# Mutating a minibinder against RecX

The target is the regulatory protein RecX from Chloroflexota.

Target sequence: MRKLTDDATPQHCLNVAYHYLTYRARSEVELRQYLHKRGFGDEVVGEIITRLKEQGLIDDVAFAQFWRDSRLSSKPRSKRLISQELKEKKVAEDTIKQVTNDIDDEESAYKLACCRVHMLAHLDYPDFQRRLSNYLAYRGFSYDVIRQTVSRLWKEKQSRT

Starting binder: MFSRRRRRRWIRFLAKLLAILLDPRERARRRRNRHHDRHHDDDEEELDEAIKILFKRLKKFLQ

In silico complex, binder last:
Amino acid sequence: MRKLTDDATPQHCLNVAYHYLTYRARSEVELRQYLHKRGFGDEVVGEIITRLKEQGLIDDVAFAQFWRDSRLSSKPRSKRLISQELKEKKVAEDTIKQVTNDIDDEESAYKLACCRVHMLAHLDYPDFQRRLSNYLAYRGFSYDVIRQTVSRLWKEKQSRT
Amino acid sequence: MFSRRRRRRWIRFLAKLLAILLDPRERARRRRNRHHDRHHDDDEEELDEAIKILFKRLKKFLQ
């Protein structure tokens, strides 16, 4: 049974939270669930969450922006996949919508496809389509986006020859 | 491609956390509790490791 003073218990909880944040930014719910898993009660966890918000270390909008930016970098994922990942991190639906609404899947798929297209330049259309479509599907893009991207890059390939 | 804006966000977050962990007032507060908390020595060692991790990550981003 825990016999810590009020000062010791909140400070220990805060130290555990600081350490958890060294690995990456966290959502509020993700941190709350972790601290409960570590054995801290609702009152102490609420106090620490409030303090971390005041310090600017917990902010779900900022977390979602960090996550989105990471997932859109050199090998972009689709809007749907990023939204699903943010749901798994327990970010509120309104926040997910706010940070993902302006994601352009056509632009993202084109950027991702350009990383691969030089390796496919020698293929006829059926093989080009199949290989590129599978690559884009793995990153969560819809059929319509994939179809548009493959068609666009095929036309660009024909224009260069 | 990694934008300078995204990199700046990560650097600011890591630097802010590092500054908090190194703050003498926060360190003094943690030391006040060592007689009442059997986790204190483990907490201090764990936080020292966290500081090392943060320095390593910041160094990597600033290369």

Every structure and outcome here reflects how a predictive model sees the interface, and none comes from an experiment.

## Around the target's Tyr18 and Thr22

The first mutant carries p.Leu54Ser in the binder's third helix, where leucine rests against the target's Thr22. By the score, it is about level with the starting design, which remains the baseline. Serine only grazes Thr22, while binder Lys16 and Asn33 pick up contacts with target Gly56 and Gln11. The leucine's packing may matter little, or these gains may offset its loss.

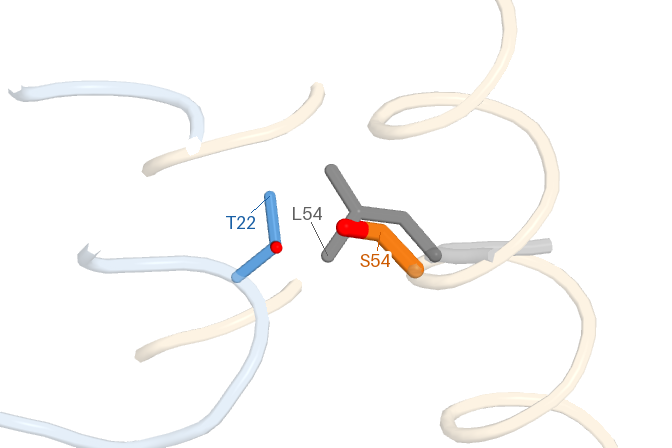
The p.Leu54Ser mutation beside target Thr22, with the old side chain in gray, the new one in orange and target residues in blue. These views use one predicted model apiece and draw its polar contacts as dashes; the text goes by what most predictions agree on, which may be fewer bonds.

Next, p.Leu21Glu, p.Leu47Asn and p.Leu54Ile replace leucines that touch the target's Tyr18, Asn15 and Thr22, respectively. This mutant is far less likely to bind, by the model, and is dropped. It has no reliable placement on the target. Making two greasy side chains polar could weaken both the interface and the binder's fold, but no single mutation can be blamed.

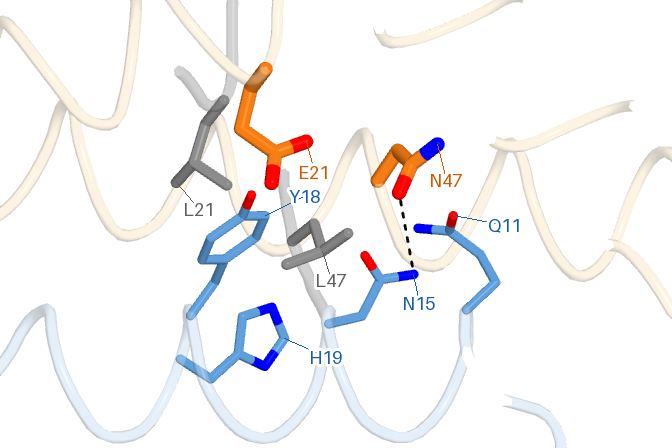
The p.Leu21Glu and p.Leu47Asn mutations with target Gln11, Asn15, Tyr18 and His19.

## The second helix and the target's Gly56 loop

In the binder's second helix, p.Arg31Glu reverses the charge of a residue with no lasting target contact. The calculation strongly favors this mutant, and it becomes the baseline. Glutamate makes no lasting contact either, but binder Glu26 and Asp43 gain hydrogen bonds to target Gln55 and Asn15, and Lys16 meets Gly56. The effect seems indirect: an acid in this arginine-rich stretch may ease repulsion and steady the helix.

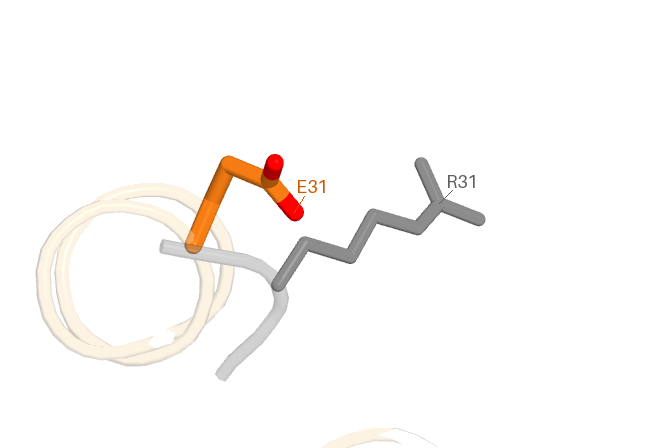
The p.Arg31Glu mutation, with no target residue near enough to draw.

Binder Lys16, in the first helix, lies against the target's Gly56 and Leu57. With p.Lys16Leu, the design is far inferior by the score, so lysine stays. The model no longer finds a convincing arrangement for the complex. Leucine is shorter, branched and uncharged, and may be a poor match for a loop that offers polar backbone atoms.

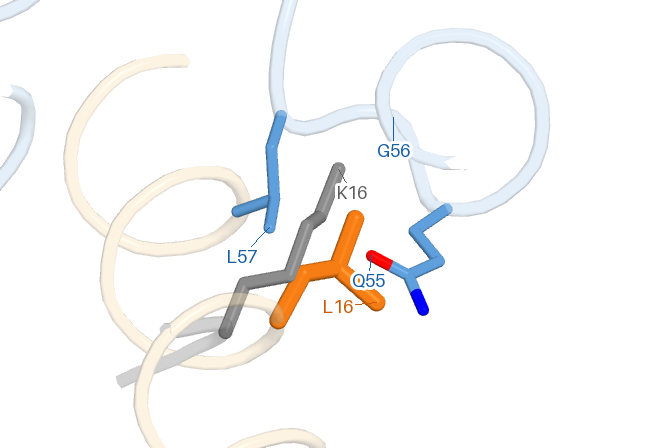
The p.Lys16Leu mutation with target Gln55, Gly56 and Leu57.

## Near the target's Asp69

The mutation p.Arg6Ala shortens a first-helix side chain that leans on the target's Asp69. The mutant is more likely to bind, by the model, and the baseline now holds both Glu31 and Ala6. Alanine still touches Asp69. Arginine formed no salt bridge there, so a small, helix-friendly residue may preserve the useful contact while thinning out another cluster of positive charge.

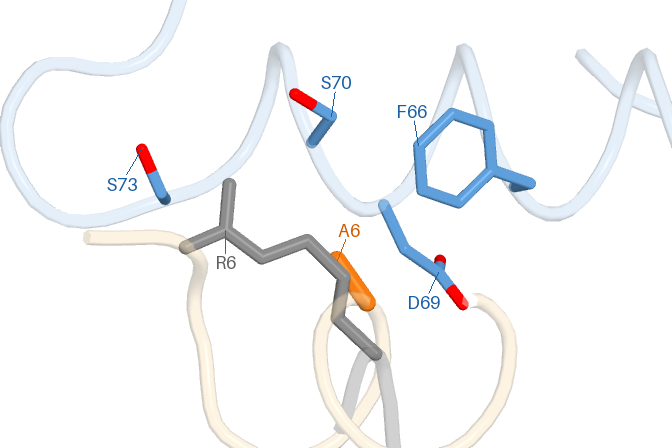
The p.Arg6Ala mutation with target Phe66, Asp69, Ser70 and Ser73.

The following mutant combines p.Arg9Phe, p.His36Gly and p.His39Ala. Binder Arg9 forms a salt bridge with target Asp69 and a hydrogen bond with Gln65, although it sits near the like-charged Arg68. His36 has no persistent contact, and His39 touches target His12. The calculation disfavors the combination, and it is set aside. Phe9 settles against target Ala25, Ala62 and Phe66, Gly36 stays out of contact, and Ala39 hardly reaches His12. The new packing may not repay the lost polar bonds, though the other two mutations could contribute.

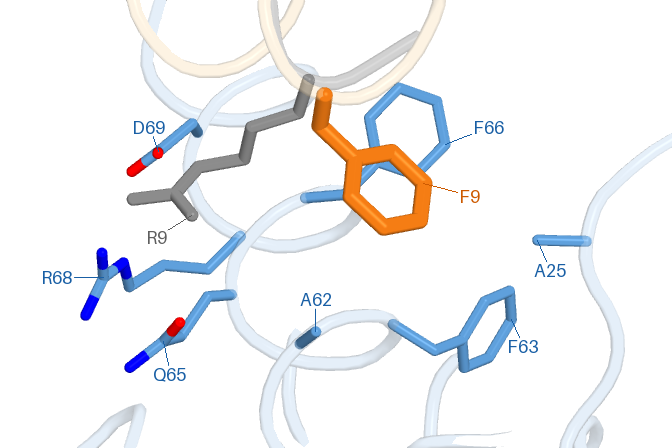
The p.Arg9Phe mutation with nearby target residues, including Ala25, Ala62, Gln65, Phe66 and Asp69.

## The target's His12 region and the patch around Leu57

Another mutant joins p.Lys16Arg, p.Arg30Glu and p.Asp43Asn. In the baseline, Lys16 touches target Gly56 and Leu57 and hydrogen-bonds to the Gly56 backbone. Binder Arg30 contacts target Gln11, and Asp43 hydrogen-bonds to His12 and Asn15. The result is markedly inferior by the score and is not kept. Arg16 retains the packing without the hydrogen bond, Glu30 only brushes Asn15, and Asn43 rests on His12 without the aspartate's bonds. These polar losses may add up, but their shares cannot be separated.

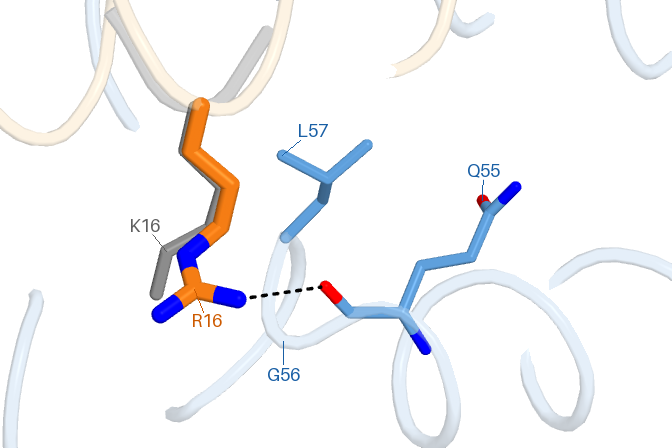
The p.Lys16Arg mutation with target Gln55, Gly56 and Leu57.

In a binder loop, p.His39Phe changes the ring that touches the target's His12. By the model, this mutant is less likely to bind, so histidine remains. Phenylalanine keeps the contact, and binder Trp10 gains a hydrogen bond to the target's Tyr23 backbone, while Glu26 loses its bond to Gln55. The local contacts do not explain the decline, though a purely hydrophobic ring may suit this polar area poorly.

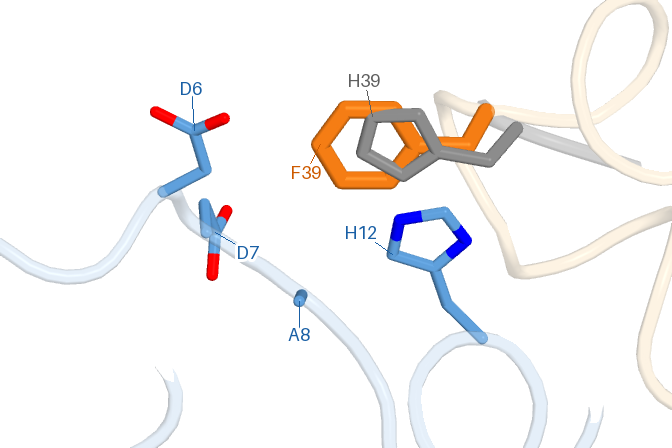
The p.His39Phe mutation with target Asp6, Asp7, Ala8 and His12.

Binder Phe13 nestles among the target's Leu21, Arg24, Ala25 and Leu57. The p.Phe13Lys mutant is heavily disfavored by the calculation and is discarded. Lysine gives up all that packing and instead hydrogen-bonds to the Gly56 backbone. A flexible, charged chain probably cannot fill this largely nonpolar patch as a flat ring does.

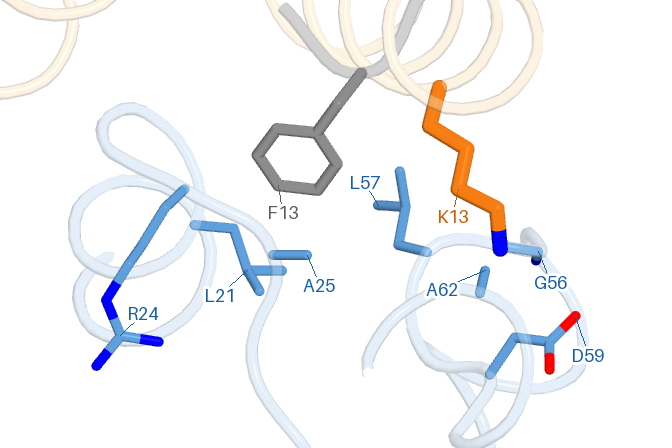
The p.Phe13Lys mutation with surrounding target residues, including Leu21, Arg24, Ala25, Gly56 and Leu57.

Back in the binder's loop, p.Asp37Ser replaces an aspartate that only skims the target's Gln11, His12 and Asn15. The score rates this mutant inferior, leaving the baseline unchanged. Serine has no consistent contact, and binder Asp43 loses its hydrogen bond to Asn15. Asp37 may help shape the loop that leads into the third helix.

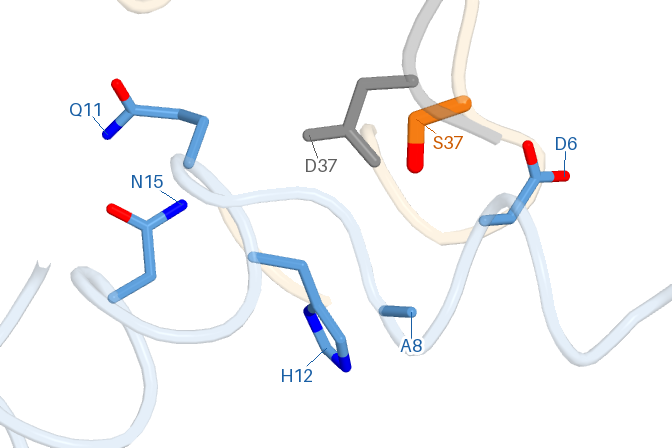
The p.Asp37Ser mutation with target Asp6, Ala8, Gln11, His12 and Asn15.

## Along the binder's first and third helices

The mutations p.Ala6Leu, p.Leu21Val and p.Glu46Asp come together. Binder Ala6 touches target Asp69, Leu21 rests on Tyr18, and Glu46 just reaches His19. This design is much less likely to bind, by the model, and goes no further. Leu6 spreads across target Phe66, Asp69 and Ser70, while Val21 and Asp46 keep their predecessors' contacts. Binder Asp43 loses its bond to Asn15. Valine and aspartate are poorer helix formers than the residues they replace, which might outweigh the added packing.

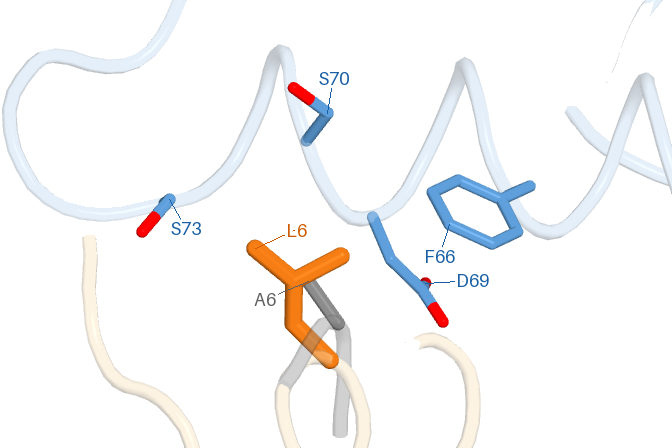
The p.Ala6Leu mutation with target Phe66, Asp69, Ser70 and Ser73.

Next come p.Arg5Tyr, p.Glu26Ser and p.Leu47Tyr. Binder Arg5 touches target Asp69 near the like-charged Arg68, and Leu47 contacts Asn15. Glu26 forms a salt bridge with target Arg51 and hydrogen bonds with Tyr18 and Gln55. The calculation strongly disfavors this mutant, so the baseline stands. No dependable complex emerges. Removing the carboxylate at position 26 is a plausible cause, but that mutation is not tested alone.

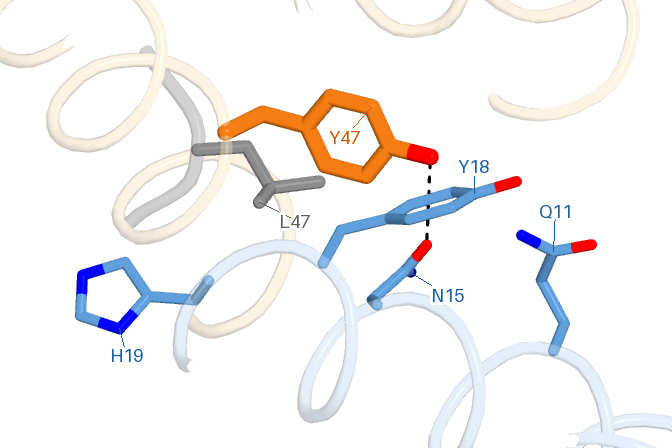
The p.Leu47Tyr mutation with target Gln11, Asn15, Tyr18 and His19.

On its own, p.Asp43Ala removes the third-helix side chain that hydrogen-bonds to the target's His12 and Asn15. The mutant proves inferior by the score and is left behind. Alanine touches His12 and bonds to Asn15 through its backbone, while binder Glu46 gains packing against Asn15 and Val16. This polar surface seems to reward a side chain that can form hydrogen bonds.

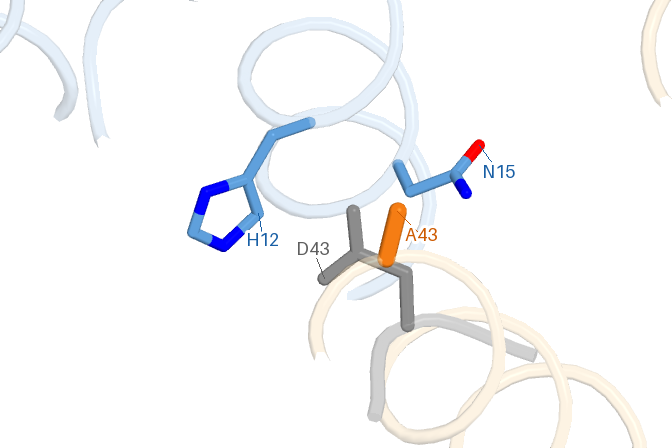
The p.Asp43Ala mutation with target His12 and Asn15.

The next mutant brings p.Trp10Gln together with p.Asp43Asn and p.Leu47Tyr. Binder Trp10 lies against target Arg24 and Phe66, Asp43 bonds to His12 and Asn15, and Leu47 touches Asn15. The calculation favors this mutant, and all three mutations enter the baseline.

Gln10 keeps the tryptophan's partners and adds a hydrogen bond to the target's Tyr23 backbone. Asn43 hydrogen-bonds to Arg2, touches Gln11 and bonds to Asn15 through its backbone, while Tyr47 reaches both Asn15 and Tyr18. Binder Glu46 now bonds to His12, and Leu14 meets Thr22. The new polar network and broader packing may explain the gain, but the credit belongs to the set. Asn43 and Tyr47 each appeared earlier in much poorer mutants, so their value may depend on the mutations that accompany them.

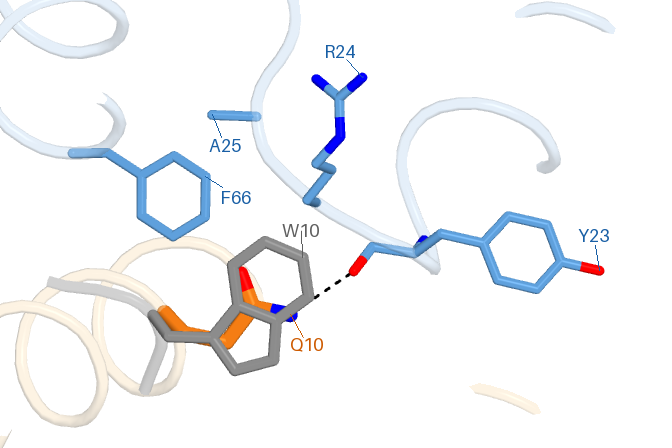
The p.Trp10Gln mutation with target Tyr23, Arg24, Ala25 and Phe66.

## Beside the target's Leu21 and Thr22

In the first helix, p.Leu14Val shortens the binder side chain now touching target Thr22. By the model, the mutant is far less likely to bind, and leucine is retained. Valine loses steady contact, binder Gln10 loses its hold on target Tyr23 and Arg24, and Ala6 parts from Ser70. The shorter, beta-branched residue may change how the helix sits.

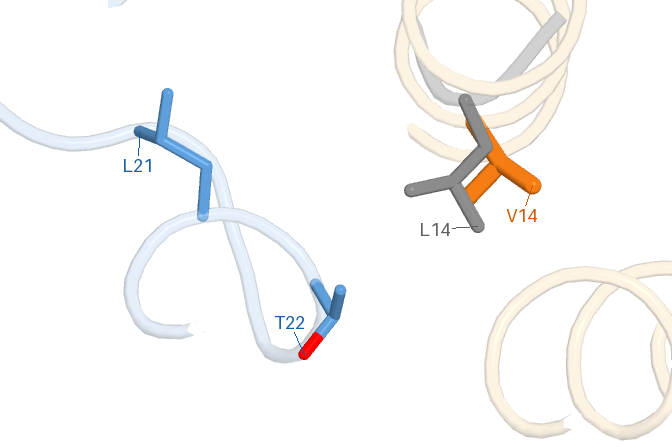
The p.Leu14Val mutation with target Leu21 and Thr22.

With p.Phe13His, a more polar ring replaces the one packed against target Leu21, Arg24, Ala25 and Leu57. The calculation shows no real preference, and the baseline keeps phenylalanine. Histidine leaves Leu57 but packs against the other partners and hydrogen-bonds to their backbones, while binder Gln10 loses contact with Arg24. Unlike lysine, it preserves a flat ring, and its new bonds may compensate for the lost packing.

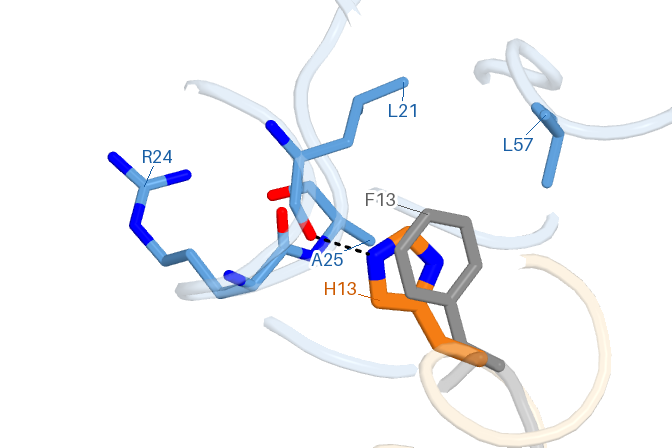
The p.Phe13His mutation with target Leu21, Arg24, Ala25 and Leu57.

## The interface as a whole

The best design carries p.Arg6Ala, p.Trp10Gln, p.Arg31Glu, p.Asp43Asn and p.Leu47Tyr. It is far superior to the starting binder by the score, and its interface is predicted with confidence.

Final binder: MFSRRARRRQIRFLAKLLAILLDPRERARRERNRHHDRHHDDNEEEYDEAIKILFKRLKKFLQ

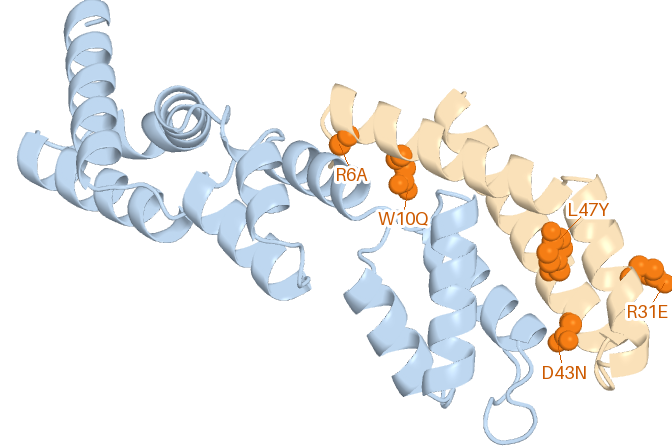
The whole final complex, with the target in pale blue, the binder in pale orange and side chains that differ from the start as orange spheres.

The predictions favor a first helix that covers the target's Tyr18, Leu21, Thr22, Ala25 and Leu57. Binder position 13 wants a ring, either phenylalanine or histidine. Position 14 prefers leucine to valine, and position 16 does best with lysine, which reaches the Gly56 backbone. Leu17, Ile20 and Leu21 complete this face, although none is tested alone. Near target Asp69, alanine is preferred to arginine at binder position 6.

Polar residues surround that core. Binder Arg9 pairs with target Asp69, and Glu26 with Arg51, and both look worth keeping on the evidence of combined mutants. Gln10, Asn43 and Tyr47 are favored as a group, with Asn43 and Glu46 engaging the target around Arg2, His12 and Asn15. Outside the interface, glutamate is strongly preferred to arginine at binder position 31, while position 54 tolerates serine despite facing the target.

The predictions argue against lysine at binder position 13, valine at 14, leucine at 16, serine at 37, phenylalanine at 39 and alanine at 43. They favor keeping the central packing intact and matching the polar rim with side chains that can hydrogen-bond.